The target was the DUF3606 domain-containing protein from Alphaproteobacteria.

Target sequence: MYAIKIIPNKRKMDDWFLYRDPDELVVQCWNEKEDAENFMKRLNYDLCEITEDIPESAIRRYNEKRNTVKKD

Starting binder: NSPKSLAIMKRLFSEASRELAKLGASKEAKHGLEFIAGVVDGEFSLRQQKRMSDDVVNKVKSKKEKKILAKYLKLIIKEKNN

In silico complex, binder last:
């Protein structure tokens, strides 16, 4: 599971937050690294990195949101 | 945090999102809202919240958007660490 780390100040690399879906406000996750990398290019933020360091609660919220949408 | 405090912070977040949307929310302002959501979820220490709040606000170029984002970050950080 992959997410996007956003670093608002390049002098403070330890100060980062995870990209979130602007509508759902859950951490956006990807199963495939390539999909996350492609999305990161469109994000056009000064400093972003792919990370696997995702809180378990964030993964749970992401999976719950996806299951709700997919269970028509 | 208590359910009441969480409800307050979610209301404050919704207000910030709506005010920024009226201005055509810049990409940097939208990222500021994403940082706020992380604060609400308890992702950061108080020190990180204050330090990163400055960095996040400074990325926003519009004075109007800066004012809105700074206002709501202050309120949400205060409530989170109440």
């Amino acid at each position: 599971m992959y997410a996007i780390k956003i670093i608002p100040n390049k002098r403070k690399m330890d100060d980062w937050f995870l990209y979130r879906d602007p509508d759902e406000l859950v951490v956006q996750c990807w199963n495939e690294k390539e999909d996350a990398e492609n999305f990161m290019k469109r994000l056009n933020y000064d400093l972003c990195e792919i990370t696997e360091d995702i809180p378990e609660s964030a993964i749970r919220r992401y999976n719950e949101k996806r299951n709700t949408v997919k269970k028509d | 945090n208590s359910p009441k405090s969480l409800a307050i912070m979610k209301r404050l977040f919704s207000e910030a999102s709506r005010e920024l949307a009226k201005l055509g929310a810049s990409k940097e302002a939208k990222h500021g809202l994403e940082f706020i959501a992380g604060v609400v979820d308890g992702e950061f220490s108080l020190r990180q919240q204050k330090r990163m709040s400055d960095d996040v606000v400074n990325k926003v170029k519009s004075k109007k958007e800066k004012k809105i984002l700074a206002k709501y970050l202050k309120l949400i950080i205060k409530e989170k660490n109440n």

All structures and binding outcomes described here were predicted by computation, and none was measured.

Binding was first evaluated for the binder mutant A37L+D41Q, which was predicted to hurt it relative to the starting design. On the binder's second helix, A37 had rested against target R20, while D41 had formed salt bridges with target R20 and R61. The mutant could not be placed reliably on the target. Leucine needs more room than alanine, and neutral glutamine cannot form a salt bridge, so either substitution could have been responsible. The starting design remained the current lead.

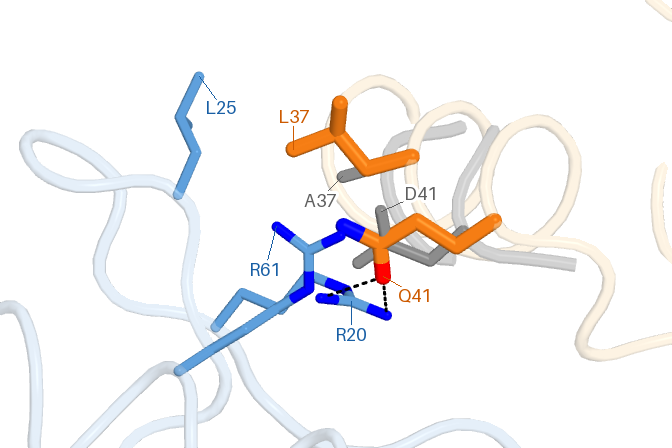
Binder A37L and D41Q with target R20, L25 and R61, showing old side chains in gray, new ones in orange and target residues in blue. The close-ups each come from a single predicted structure, whose polar contacts are dashed; the description keeps to bonds found in a majority of the models.

With S17K+H31I, the modelled interaction was reinforced. Binder S17, on the first helix, had lacked a consistent partner, whereas lysine grazed target P22 and D23. On the second helix, H31 had lain against target I6, F17, Y19, L43 and Y45, of which isoleucine kept only Y45 in this model. Elsewhere, binder K27 gained a salt bridge to target D46, and binder D55 lost its hydrogen bond to target N9. Isoleucine may have suited the largely hydrophobic patch better than polar histidine, but neither substitution was tested alone. Both were carried forward in the current lead.

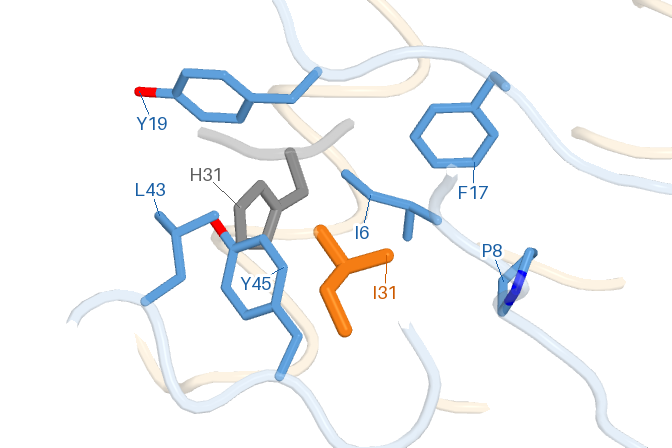
Binder H31I among target I6, P8, F17, Y19, L43 and Y45.

The E34F+D55W mutant's predicted affinity was far lower than that of the current lead. Binder E34, on the second helix, had touched target I6, F17, Y19 and Y45 and hydrogen-bonded to the backbone of target R20. Binder D55, on the third helix, had formed a salt bridge with target K12. No dependable bound arrangement emerged for the mutant. The large rings may have crowded the interface while removing polar interactions, though their separate effects were unknown. Neither was kept.

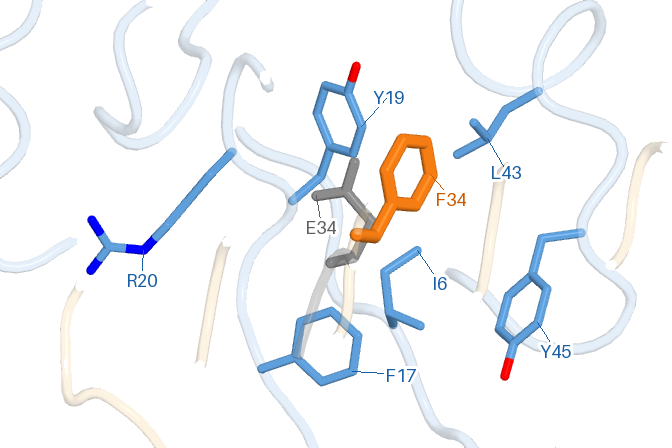
Binder E34F with target I6, F17, Y19, R20, L43 and Y45.

Binding was computed for R51Y, and the substitution weakened it. Arginine at this third-helix position had made a salt bridge with target D15, whereas tyrosine only brushed target K12 and D15. An uncharged ring cannot complement a carboxylate as arginine does, which probably accounted for the loss. The current lead kept R51.

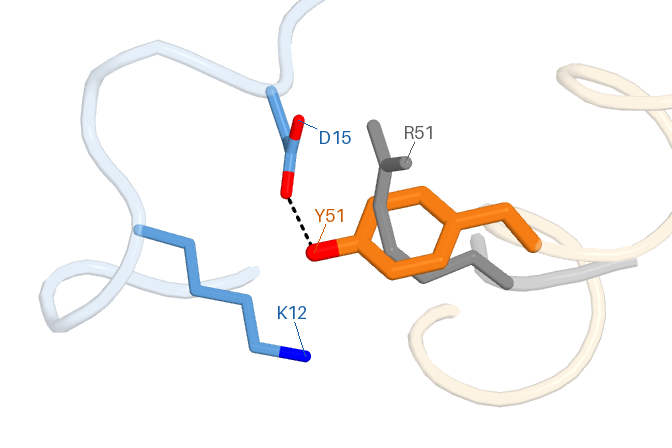
Binder R51Y beside target K12 and D15.

Due to D55E+K59F, the predicted interaction was severely undermined. On the binder's third helix, E55 preserved the salt bridge to target K12 and now pressed against target D15, a like charge that was already nearby. Binder K59 had only skimmed target P8, while phenylalanine lay against target P8 and N9. Repulsion between the acids or removal of the lysine's charge may have mattered, but the contacts did not clearly explain so large a drop. The pair was discarded.

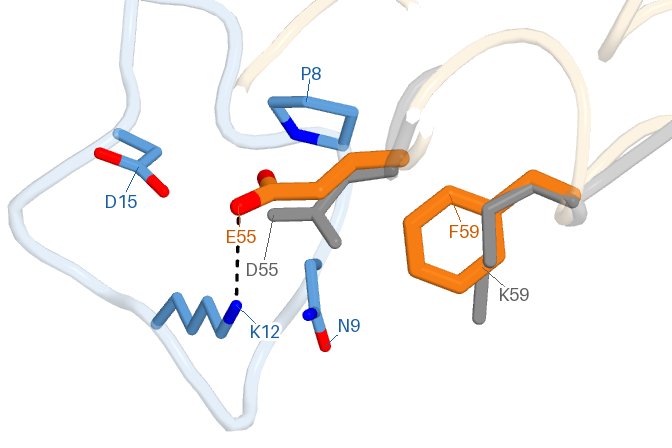
Binder D55E and K59F with target P8, N9, K12 and D15.

The K27R mutant's computed affinity seemed about the same as the current lead's. Like lysine, arginine at this second-helix position touched target Y45 and formed a salt bridge with target D46. It also reached target N44 and hydrogen-bonded to its backbone, with no evident benefit. The two long, positive side chains appeared interchangeable here, and K27 stayed.

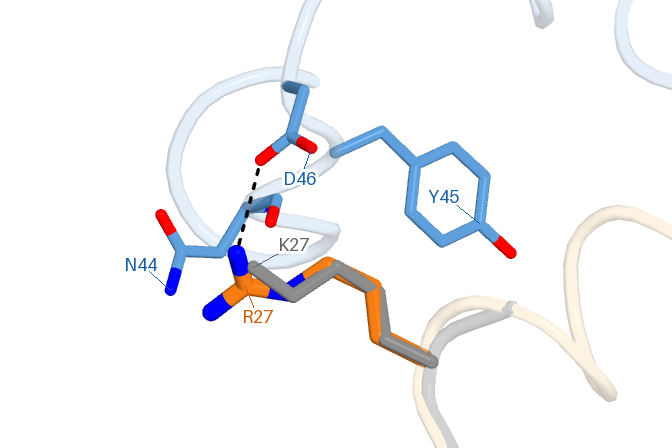
Binder K27R near target N44, Y45 and D46.

Binding was evaluated for S53V+D55Y, which was predicted to hurt it greatly. On the third helix, binder S53 had made no lasting contact with the target, while D55 had paired with target K12. The mutant had no trustworthy placement, so there were no new contacts to explain the result. Valine branches close to the backbone and can fit poorly in a helix, and tyrosine lacks aspartate's charge, but this mutant alone could not separate those possibilities. The current lead was unchanged.

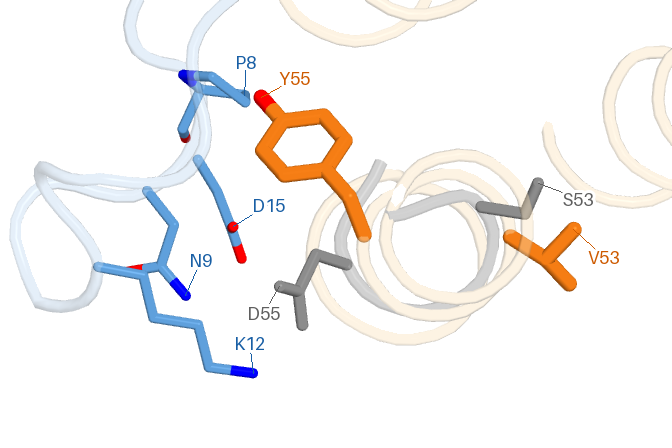
Binder S53V and D55Y, overlaid on the earlier design's pose, with target P8, N9, K12 and D15.

With F44D, the modelled interaction was essentially undisturbed. Binder F44, in the loop between the second and third helices, had leaned on target F17, whereas aspartate found no regular partner. Other contacts shifted, with binder K10 reaching target L25 and binder K17 hydrogen-bonding to the backbone of target P22. Either the ring contributed little or those gains offset its loss. F44 was retained.

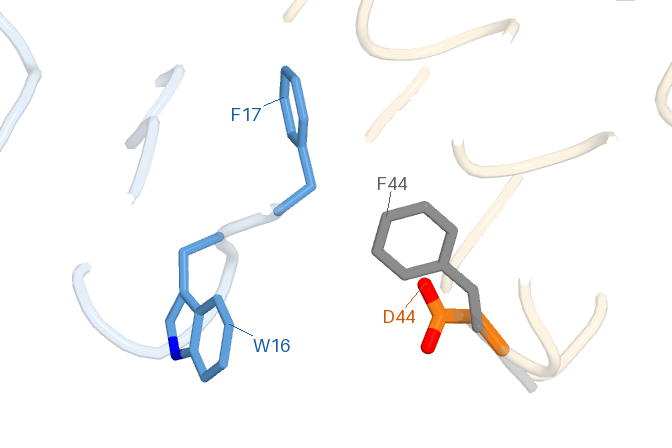
Binder F44D with target W16 and F17.

For R51L, the expected affinity was lower than the current lead's. The salt bridge from the binder's third helix to target D15 disappeared, and leucine made no persistent contact in its place. An aromatic and an aliphatic replacement had now both fallen short, strengthening the inference that this position needed its positive charge. R51 again stayed.

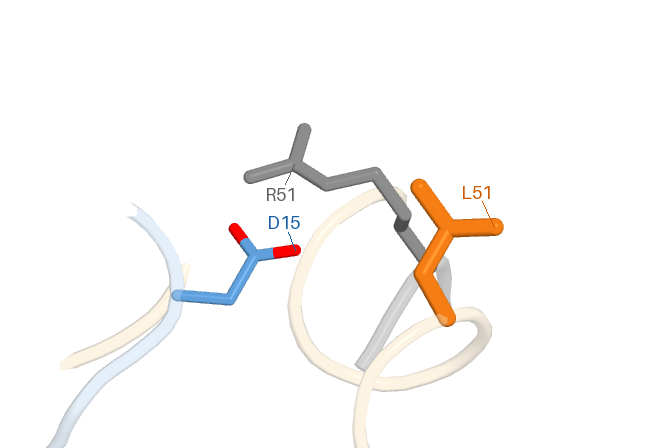
Binder R51L with target D15.

Binding was modelled for I31E, which impaired it sharply. Binder I31 had sat against target Y45, and with glutamate there the complex could not be predicted with confidence. Burying a carboxylate strips away its water, and this mostly hydrophobic patch probably offered little in return. The nearby target D46 may have added repulsion. The substitution was dropped.

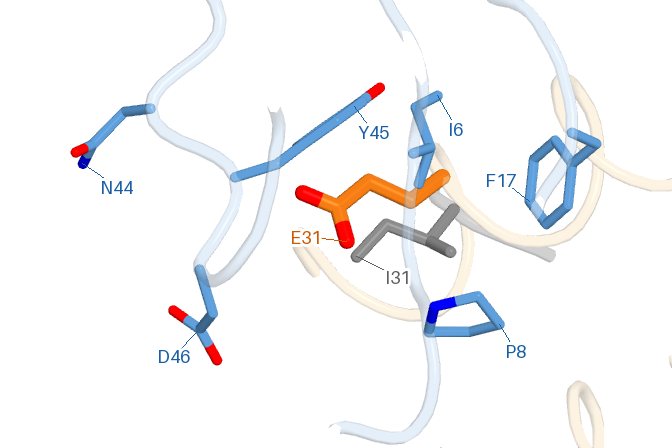
Binder I31E, overlaid on the earlier design's pose, with target I6, P8, F17, N44, Y45 and D46.

After I31L, the predicted interaction was much as before. Leucine maintained the contact with target Y45 and also reached target P8. Set beside the glutamate result, this suggested that hydrophobic character mattered more at binder position 31 than the exact branching of the side chain. The current lead kept isoleucine.

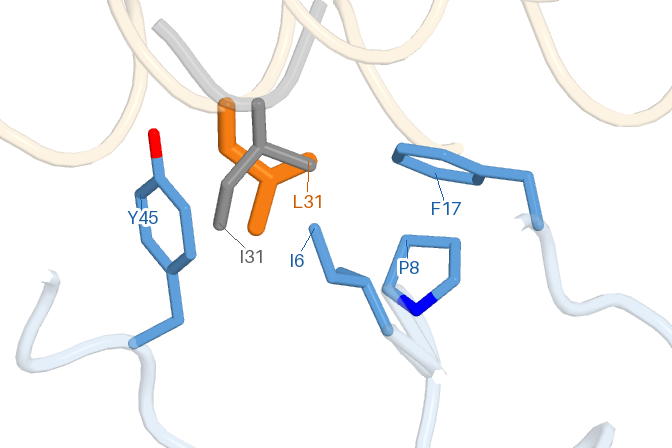
Binder I31L among target I6, P8, F17 and Y45.

The F44V+R51F mutant's computed affinity fell below that of the current lead. In the binder's loop, valine made only glancing contact with target F17 and R20. On the third helix, F51 made a backbone hydrogen bond with target K12 but lost the salt bridge to target D15. The bridge between binder K27 and target D46 also vanished. The earlier single mutants pointed to position 51 as the likelier cause, although these two substitutions were not isolated. Neither was carried forward.

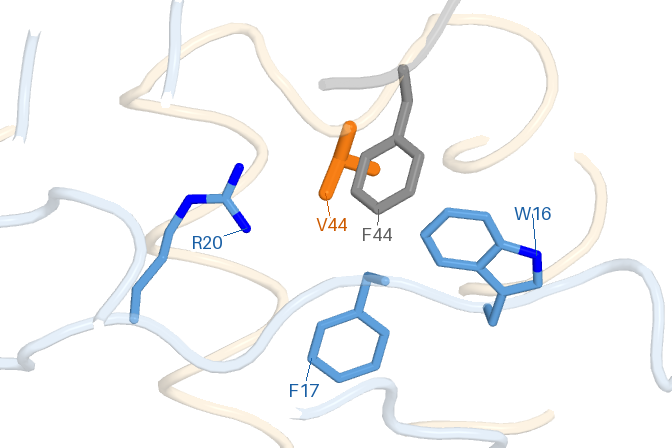
Binder F44V with target W16, F17 and R20.

Binding was evaluated for D55Y alone, which was predicted neither to help nor to hurt appreciably. Tyrosine gave up the salt bridge to target K12, but it removed a like charge near target D15 and settled against target P8 and N9. These effects may have roughly cancelled. The large loss with S53V+D55Y therefore seemed to stem from S53V, by itself or in combination. D55 remained in the current lead.

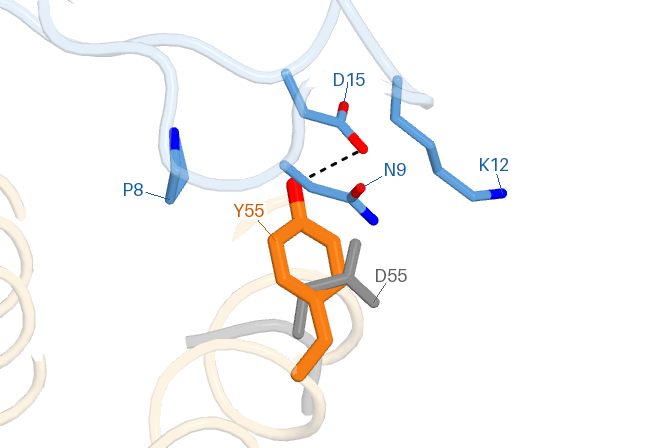
Binder D55Y with target P8, N9, K12 and D15.

Owing to K27S+A37R, the modelled interaction was greatly weakened. On the second helix, serine traded lysine's contacts with target Y45 and D46 for a hydrogen bond to the backbone of target L43. Where binder A37 had touched target R20, arginine instead lay against target P22 and L25 and hydrogen-bonded to the target backbone at D21, P22 and E24. The whole binder shifted, and its F13 lost contact with target L25. A long, positive side chain may have been hard to accommodate beside target R20, though the lost salt bridge to target D46 could also have contributed. The pair was set aside.

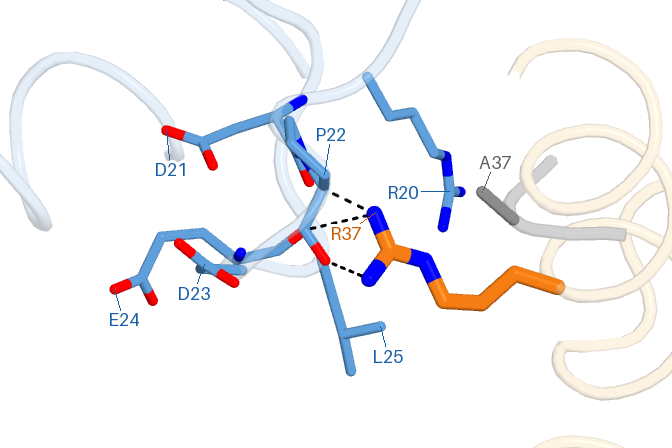
Binder A37R with target R20, D21, P22, D23, E24 and L25.

The F13Y mutant's predicted affinity roughly matched the current lead's. Both rings at this first-helix position rested on target L25, and the added hydroxyl found no hydrogen-bond partner on the target. It seemed to be tolerated without adding anything, so F13 stayed.

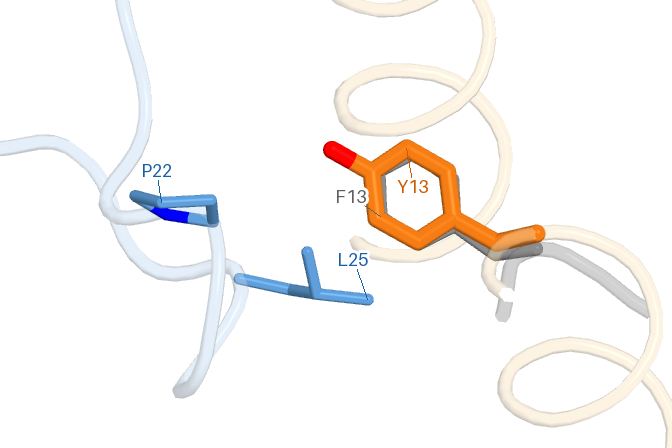
Binder F13Y near target P22 and L25.

Binding was computed for E34V, and the substitution helped it greatly. Valine on the second helix touched target F17, Y19 and R20, giving up glutamate's contacts with target I6 and Y45 and its hydrogen bond to the target R20 backbone. Binder K27 also lost its salt bridge to target D46, while binder E28 no longer sat close to that like charge. The likely gain came from replacing a charge against aromatic residues with a compact nonpolar group. Phenylalanine may have been too large for this site, although it was tested only alongside D55W. E34V joined the current lead.

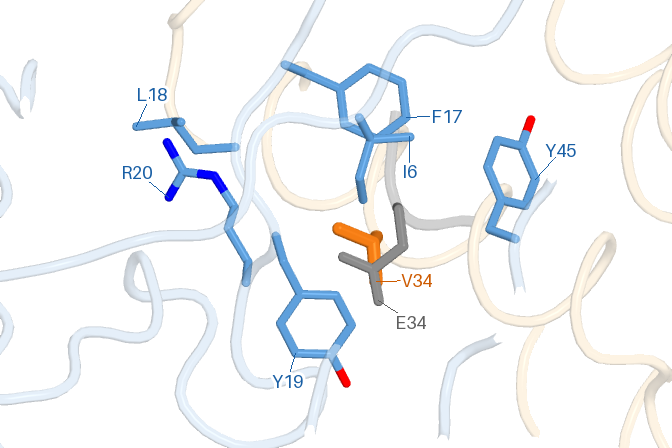
Binder E34V with target I6, F17, L18, Y19, R20 and Y45.

Due to F13L, the predicted interaction was strengthened. Leucine on the first helix rested on target L25, just as phenylalanine had. Meanwhile, binder K17 moved its hydrogen bond from the backbone of target P22 to that of D23, binder K27 bonded to the backbone of target L43, and binder K30 reached target P22. The smaller side chain may have let the helices settle more favorably, though its own contact did not explain the gain. F13L was kept.

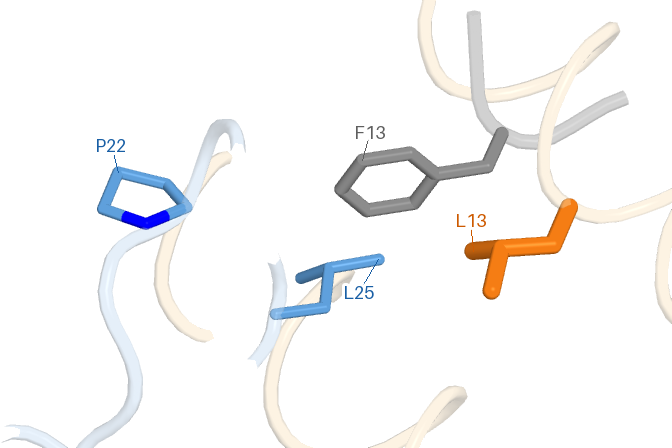
Binder F13L near target P22 and L25.

The best design overall carried F13L+S17K+H31I+E34V. It was predicted to bind far better than the starting design, and its interface was modelled with confidence.

Final binder: NSPKSLAIMKRLLSEAKRELAKLGASKEAKIGLVFIAGVVDGEFSLRQQKRMSDDVVNKVKSKKEKKILAKYLKLIIKEKNN

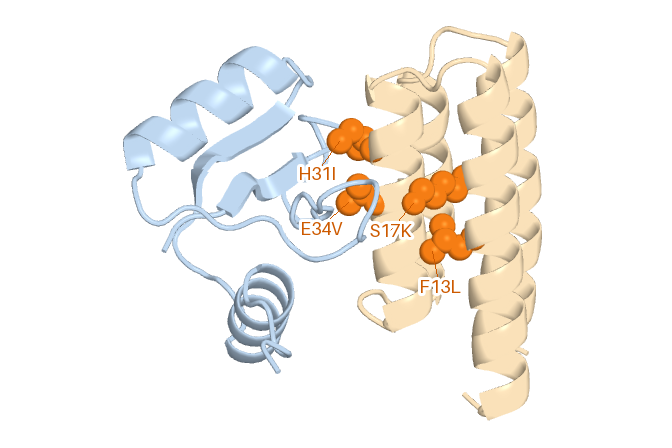
The whole final complex, with the target in pale blue, the binder in pale orange and the side chains that differ from the start as orange spheres.

Taken together, the predictions favored a binder that covered the target's hydrophobic patch with modestly sized aliphatic side chains. Binder position 31 suited isoleucine or leucine, and in the final model I31 touched target I6, F17, Y19, L43 and Y45. Valine at binder position 34, against target F17, Y19 and R20, gave the largest predicted gain. Binder F35, M52 and V56 also surrounded target F17, though they were never varied. Against target L25, leucine was preferred to phenylalanine at binder position 13, while the value of binder K17 was never isolated.

Around that patch, the predictions favored complementary charges: arginine at binder position 51 for target D15 and, less certainly, aspartate at position 41 for target R20 and R61. Binder position 27 accepted lysine or arginine, position 44 tolerated aspartate, and position 55 tolerated tyrosine. The models argued against acidic side chains at binder positions 31 and 34 and against uncharged replacements for R51. On the weaker evidence of paired substitutions, they also discouraged bulky residues at binder positions 34 and 37, valine at 53, and the combination D55E+K59F.